The surface this antibody Fv covers lies on a lytic transglycosylase domain-containing protein from Pseudomonadota. It combines a helical patch of aromatic and aliphatic side chains, several arginines and stretches of loop. All structures and binding effects described here come from computation rather than measurement.

Target sequence: MDSVRTALGSAIANQAPPVPEFRNTESKLAYLRWLGAMSERLKKKMPELQIRQEFLQAVWYESKRAGLDVTLVMGLIQVESNFRKFAVSSVGARGYMQVMPFWTRVIGDGDPGKLFHMQTNLRFGCVILRHYLDRERGDNFLGLGRYNGSRGRAPYPEAVFAAQRGWRPDDRAVG

Starting design: VH: EVKLLESGPGLVQPSQTLSLTCTVSGFSLTSNDVSWVRQPPGKGLEWIAAIYTDGSKEYNSALKSRLSINRDTSKSQVFLKMNSLQTEDTAIYFCTRIRSYSGFIYWGPGTMVTVSS VL: DIQMTQSPPSLSASLGDKVTITCQASQDIIMLLAWYQQKPGKAPRQLIRYADELNLGTPSRFSGSGSGRDFSFSISNVASEDIASYYCLQNDDGYTFGAGTKLEIK

Residues are numbered sequentially along each chain, without an antibody numbering scheme. Each trial makes one replacement in the baseline, the best design up to that point.

## Trial 1: heavy-chain Tyr52 to Phe

Heavy-chain Tyr52, in CDR-H2, rests against the target's Arg153. With Phe here, binding probably persists about unchanged, and the baseline stays. Phe meets the same arginine, suggesting that the ring makes the contact and the hydroxyl adds little.

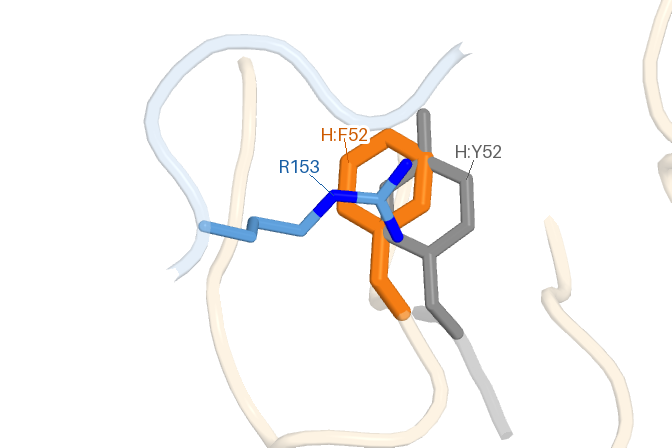
Heavy-chain Tyr52 to Phe beside target Arg153, with the old side chain gray, the new one orange and target residues blue. Dashes in these pictures mark polar contacts in a single prediction; a bond that most other predictions lack is treated as absent in the text.

## Trial 2: light-chain Asp92 to Asn

Light-chain Asp92, in CDR-L3, forms a salt bridge with the target's Arg135. Asn presumably makes the binder far inferior to the baseline. The amide only grazes Arg135. Since Asn is nearly the same size as Asp, the missing charge is the likely cause.

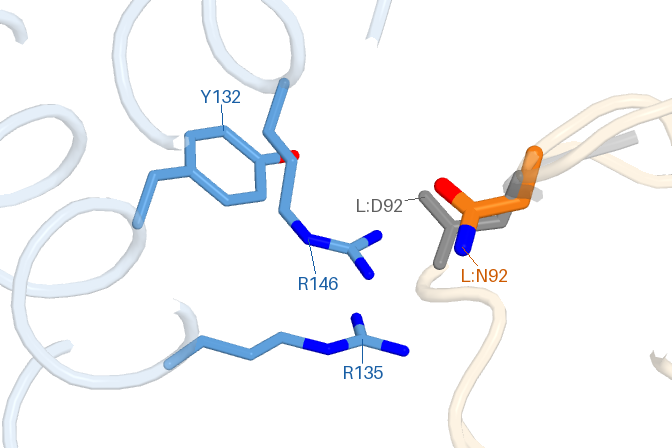
Light-chain Asp92 to Asn, with target Tyr132, Arg135 and Arg146.

## Trial 3: heavy-chain Asp54 to Phe

Heavy-chain Asp54, in CDR-H2, lies against the target's Pro155. When Phe is compared with the baseline, the predicted advantage goes to the baseline by a wide margin. The variant cannot be placed reliably on the target, so its contacts offer no explanation.

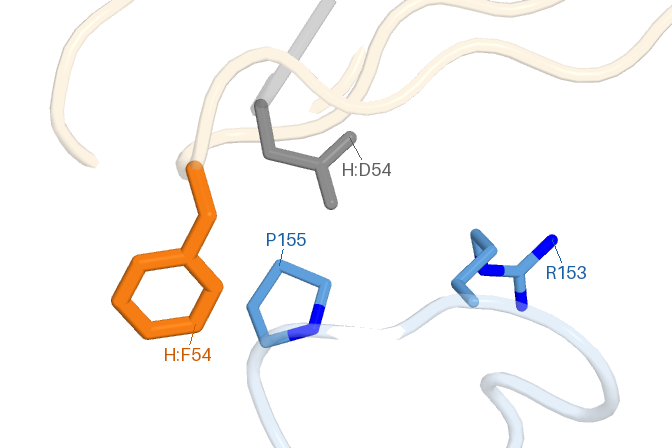
Heavy-chain Asp54 to Phe, with target Arg153 and Pro155.

## Trial 4: heavy-chain Asp54 to Gly

The same Asp54, touching the target's Pro155, now becomes Gly. Predicted binding deteriorates against the baseline. Gly keeps no consistent hold on the target. Removing the side chain gives up both the proline contact and a negative charge near the target's Arg153, and either may matter.

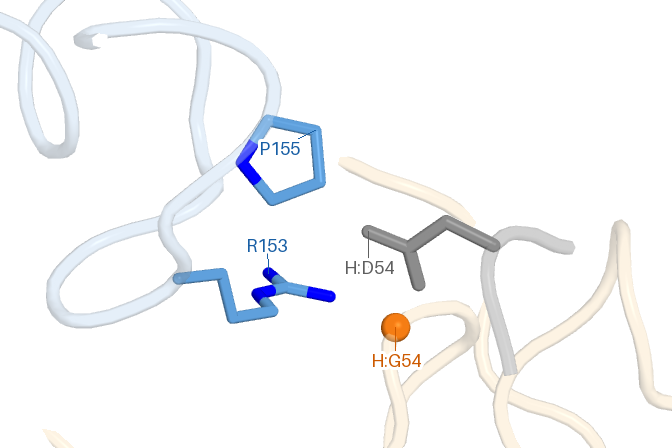
Heavy-chain Asp54 to Gly, with target Arg153 and Pro155.

## Trial 5: light-chain Asp93 to Glu

Light-chain Asp93, in CDR-L3, is salt-bridged to the target's Arg146. For the Glu variant, binding probably improves, and it becomes the baseline. Glu93 keeps Arg146 and also pairs with the target's Arg135. The extra methylene plausibly lets the same charge settle more favorably between the arginines.

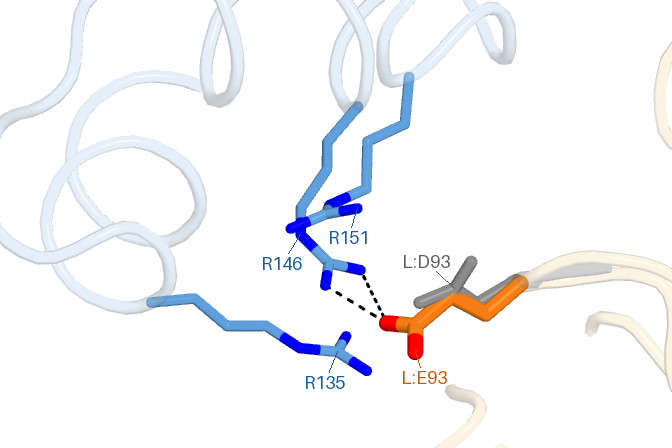
Light-chain Asp93 to Glu, with target Arg135, Arg146 and Arg151.

## Trial 6: heavy-chain Asp54 to Glu

Heavy-chain Asp54, still resting on the target's Pro155, is lengthened to Glu. This presumably makes the binder superior to the baseline, and Glu54 is carried forward alongside light-chain Glu93. It retains the proline contact and adds a salt bridge to the target's Arg153, which Asp seems too short to make.

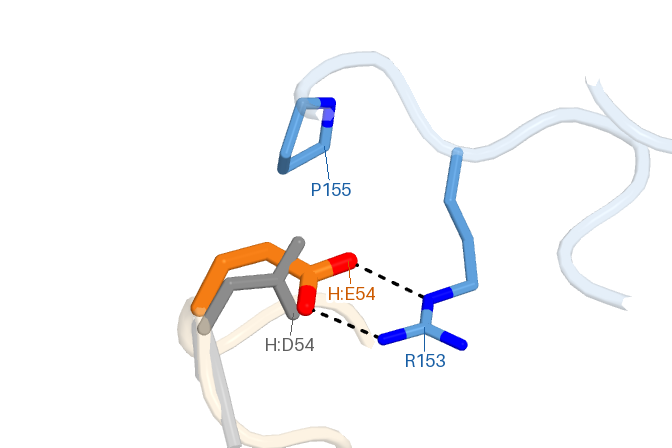
Heavy-chain Asp54 to Glu, with target Arg153 and Pro155.

## Trial 7: heavy-chain Tyr101 to Glu

In the current baseline, heavy-chain Tyr101 of CDR-H3 contacts the target's Val91, Met100, Asn148 and Gly149 and hydrogen-bonds to the backbone of Tyr147 and Asn148. Against Glu, the baseline has the predicted advantage. Glu touches only Gly149. It apparently cannot replace the ring's broad packing or the hydrogen bonds, and it finds no salt-bridge partner in compensation.

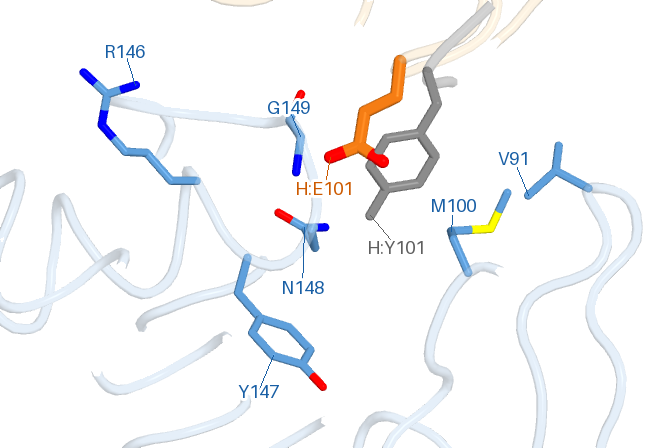
Heavy-chain Tyr101 to Glu, with target Val91, Met100 and Arg146 through Gly149.

## Trial 8: light-chain Met31 to Gly

Light-chain Met31, in CDR-L1, lies across the target's Phe102 and Val106. With Gly, modelled binding falls far below the baseline. Gly scarcely reaches Val106, while light-chain Ile30 loses its packing against the target's Phe102 and light-chain Glu53 its packing against Arg105. The replacement likely leaves a gap over the hydrophobic patch and may loosen the loop.

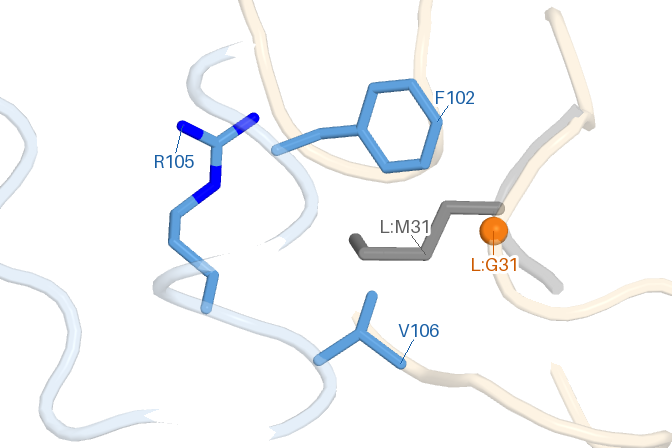
Light-chain Met31 to Gly, with target Phe102, Arg105 and Val106.

## Trial 9: light-chain Met31 to Phe

Met31, on the target's Phe102 and Val106, is next replaced by Phe. Binding probably deteriorates sharply. Phe keeps those contacts and adds the target's Trp103. Heavy-chain Tyr101 gains contact with the target's Phe102 and a hydrogen bond to the Gly149 backbone, while light-chain Ile30 loses Phe102. These contacts do not explain so large a drop; perhaps flexible Met fits where a rigid ring is strained.

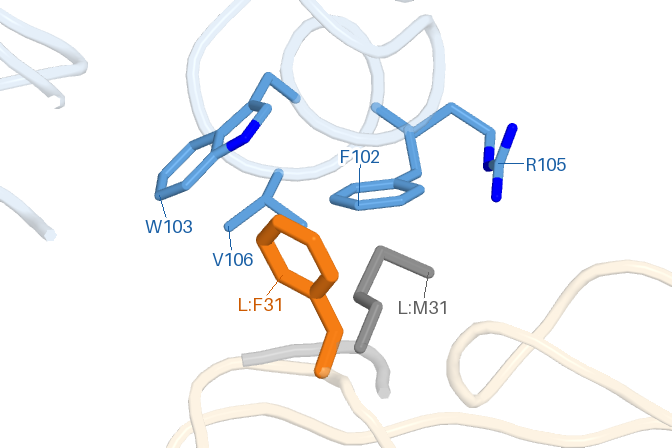
Light-chain Met31 to Phe, with target Phe102, Trp103, Arg105 and Val106.

## Trial 10: light-chain Leu32 to Tyr

Light-chain Leu32, also in CDR-L1, sits against the target's Phe102. Tyr presumably leaves the binder far inferior to the baseline. It keeps Phe102 and hydrogen-bonds to the target's Tyr132, but light-chain Ile30 and Glu53 no longer pack against Phe102 and Arg105, respectively. The larger ring may disturb the local fit by more than a hydrogen bond repays.

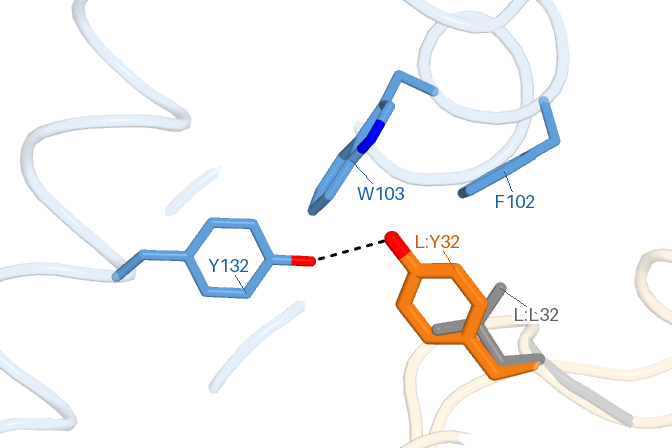
Light-chain Leu32 to Tyr, with target Phe102, Trp103 and Tyr132.

## Trial 11: heavy-chain Glu54 to Gln

Heavy-chain Glu54 pairs with the target's Arg153 and touches Pro155. Between Gln and the baseline, the prediction favors the baseline. Gln keeps the proline contact but loses the salt bridge, and a new hydrogen bond from heavy-chain Tyr101 to the target's Gly149 backbone does not make up the difference. Taken with Asp, Gly and Phe, this suggests that the position needs reach and negative charge together.

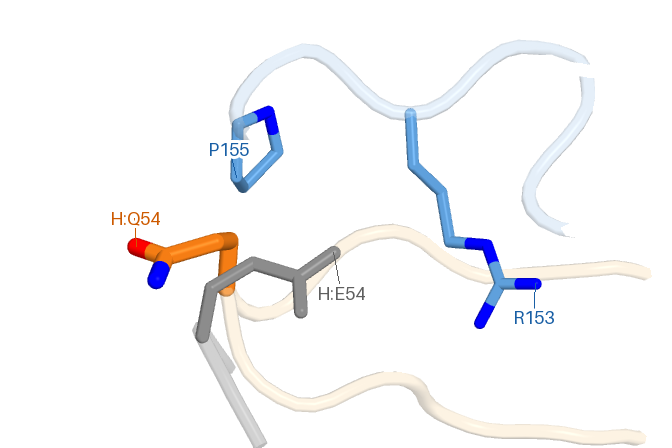
Heavy-chain Glu54 to Gln, with target Arg153 and Pro155.

## Trial 12: light-chain Ile30 to Val

Light-chain Ile30, in CDR-L1, contacts the target's Phe102, Trp103, Val106 and Tyr132. With Val, predicted binding holds roughly steady, and the baseline keeps Ile. Val preserves these contacts except Phe102, and light-chain Glu93 loses its salt bridge to the target's Arg135. Neither lost contact seems essential, which cautions against explaining earlier outcomes by either alone.

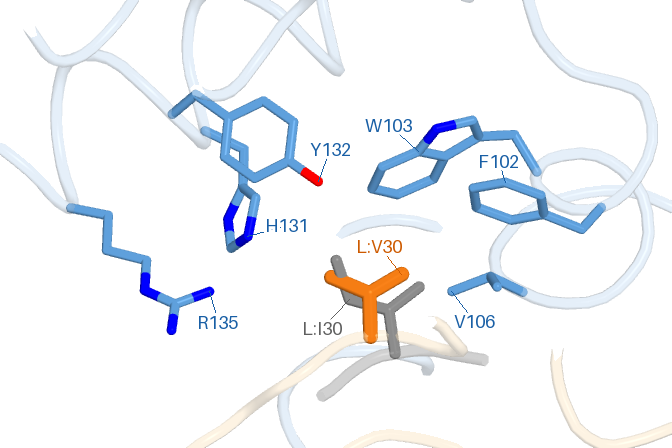
Light-chain Ile30 to Val, with target Phe102, Trp103, Val106, His131, Tyr132 and Arg135.

## Trial 13: heavy-chain Asp33 to Tyr

Heavy-chain Asp33, in CDR-H1, only brushes the target's Arg153. For the Tyr variant, binding probably deteriorates. Tyr is just as marginal a contact, and heavy-chain Tyr101 gains a hydrogen bond to the target's Gly149 backbone. The contacts leave the decline unexplained, though Asp may attract the arginine from a distance.

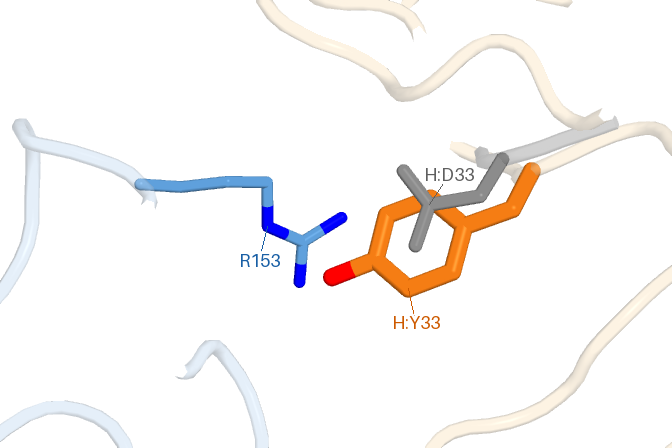
Heavy-chain Asp33 to Tyr, with target Arg153.

## Trial 14: light-chain Glu93 to Arg

Light-chain Glu93 bridges the target's Arg135 and Arg146 and packs against the latter. Arg presumably makes the binder far inferior to the baseline. Its positive charge lies close to the target's Arg146 and Arg151, so repulsion likely replaces attraction. Elsewhere, light-chain Glu53 loses its packing against the target's Arg105, and heavy-chain Tyr101 again bonds to the Gly149 backbone.

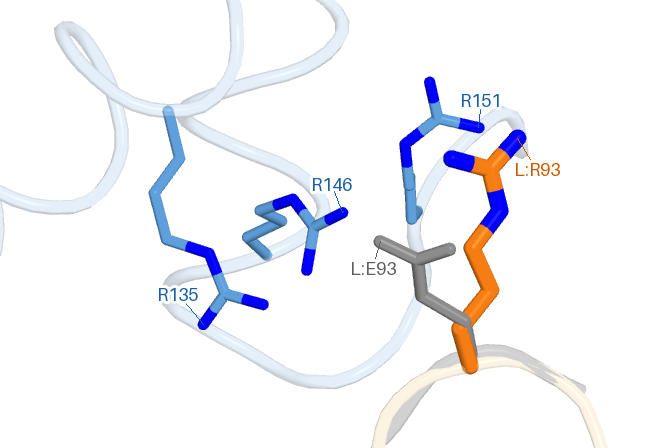
Light-chain Glu93 to Arg, with target Arg135, Arg146 and Arg151.

## Trial 15: heavy-chain Tyr52 to Lys

Heavy-chain Tyr52, whose ring meets the target's Arg153, now becomes Lys. The predicted advantage lies heavily with the baseline. Lys still touches Arg153 but brings a like charge beside it. Since Phe is tolerated, the probable cost is repulsion together with loss of an aromatic face, a natural partner for arginine.

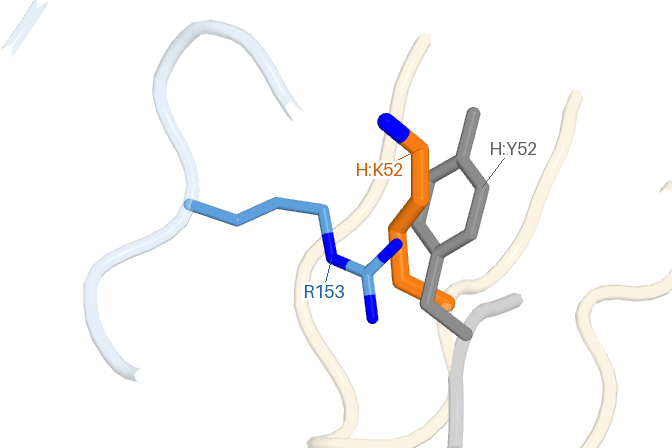
Heavy-chain Tyr52 to Lys, with target Arg153.

## Trial 16: heavy-chain Ser102 to Gln

Heavy-chain Ser102, in CDR-H3, has no lasting contact with the target. With Gln, predicted binding improves over the baseline, and the replacement is kept. Gln reaches the target's Val91, and neighboring contacts shift. Heavy-chain Ser100 now touches the target's Gly149 and hydrogen-bonds to its backbone. Heavy-chain Tyr101 leaves the target's Met100 and trades its backbone bonds with Tyr147 and Asn148 for bonding to the Arg146 backbone. The gain may come from the new packing, the resettled loop or both.

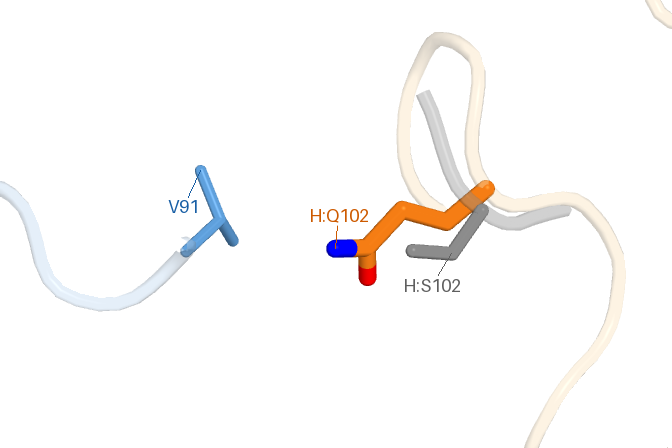
Heavy-chain Ser102 to Gln, with target Val91.

## The resulting design

The best design carries light-chain Asp93 to Glu, heavy-chain Asp54 to Glu and heavy-chain Ser102 to Gln. It is predicted to bind far better than the starting design, and its interface is modelled with confidence.

Final design: VH: EVKLLESGPGLVQPSQTLSLTCTVSGFSLTSNDVSWVRQPPGKGLEWIAAIYTEGSKEYNSALKSRLSINRDTSKSQVFLKMNSLQTEDTAIYFCTRIRSYQGFIYWGPGTMVTVSS VL: DIQMTQSPPSLSASLGDKVTITCQASQDIIMLLAWYQQKPGKAPRQLIRYADELNLGTPSRFSGSGSGRDFSFSISNVASEDIASYYCLQNDEGYTFGAGTKLEIK

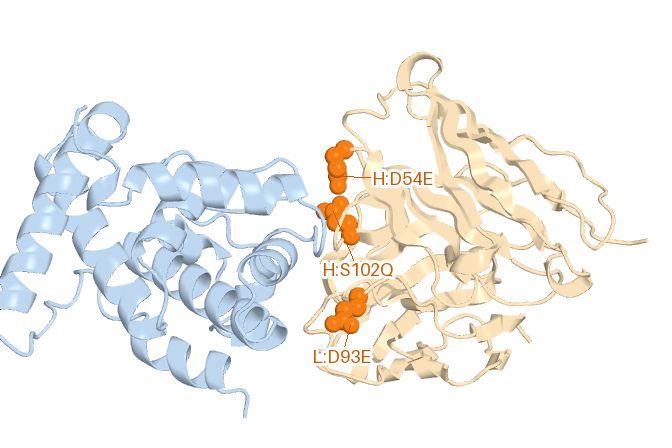
The whole final complex, with the target pale blue, the binder pale orange and side chains that differ from the start as orange spheres.

## What the target asks of a binder

The predictions favor acids that reach the target's arginines: light-chain Asp92 at Arg135, light-chain Glu93 between Arg135 and Arg146, and heavy-chain Glu54 at Arg153. Light-chain Asp52 and Glu53 pair with Arg105, although no trial tests them. Arg153 also suits an aromatic neighbor, Tyr or Phe, at heavy-chain position 52.

Over the target's Phe102, Trp103 and Val106, the predictions favor aliphatic light-chain residues of moderate size: Ile or Val at 30, Met at 31 and Leu at 32. Against the target's Val91 and the stretch from Arg146 to Gly149, they favor heavy-chain Tyr101 and Gln102, in a loop that hydrogen-bonds to the target's backbone.

They disfavor positive charge beside the arginines, amides in place of salt-bridging acids, Gly at heavy-chain 54 or light-chain 31, and Glu at heavy-chain 101. New aromatic rings at light-chain 31 and 32 or heavy-chain 33 and 54 are also expected to weaken binding, even where they add contacts.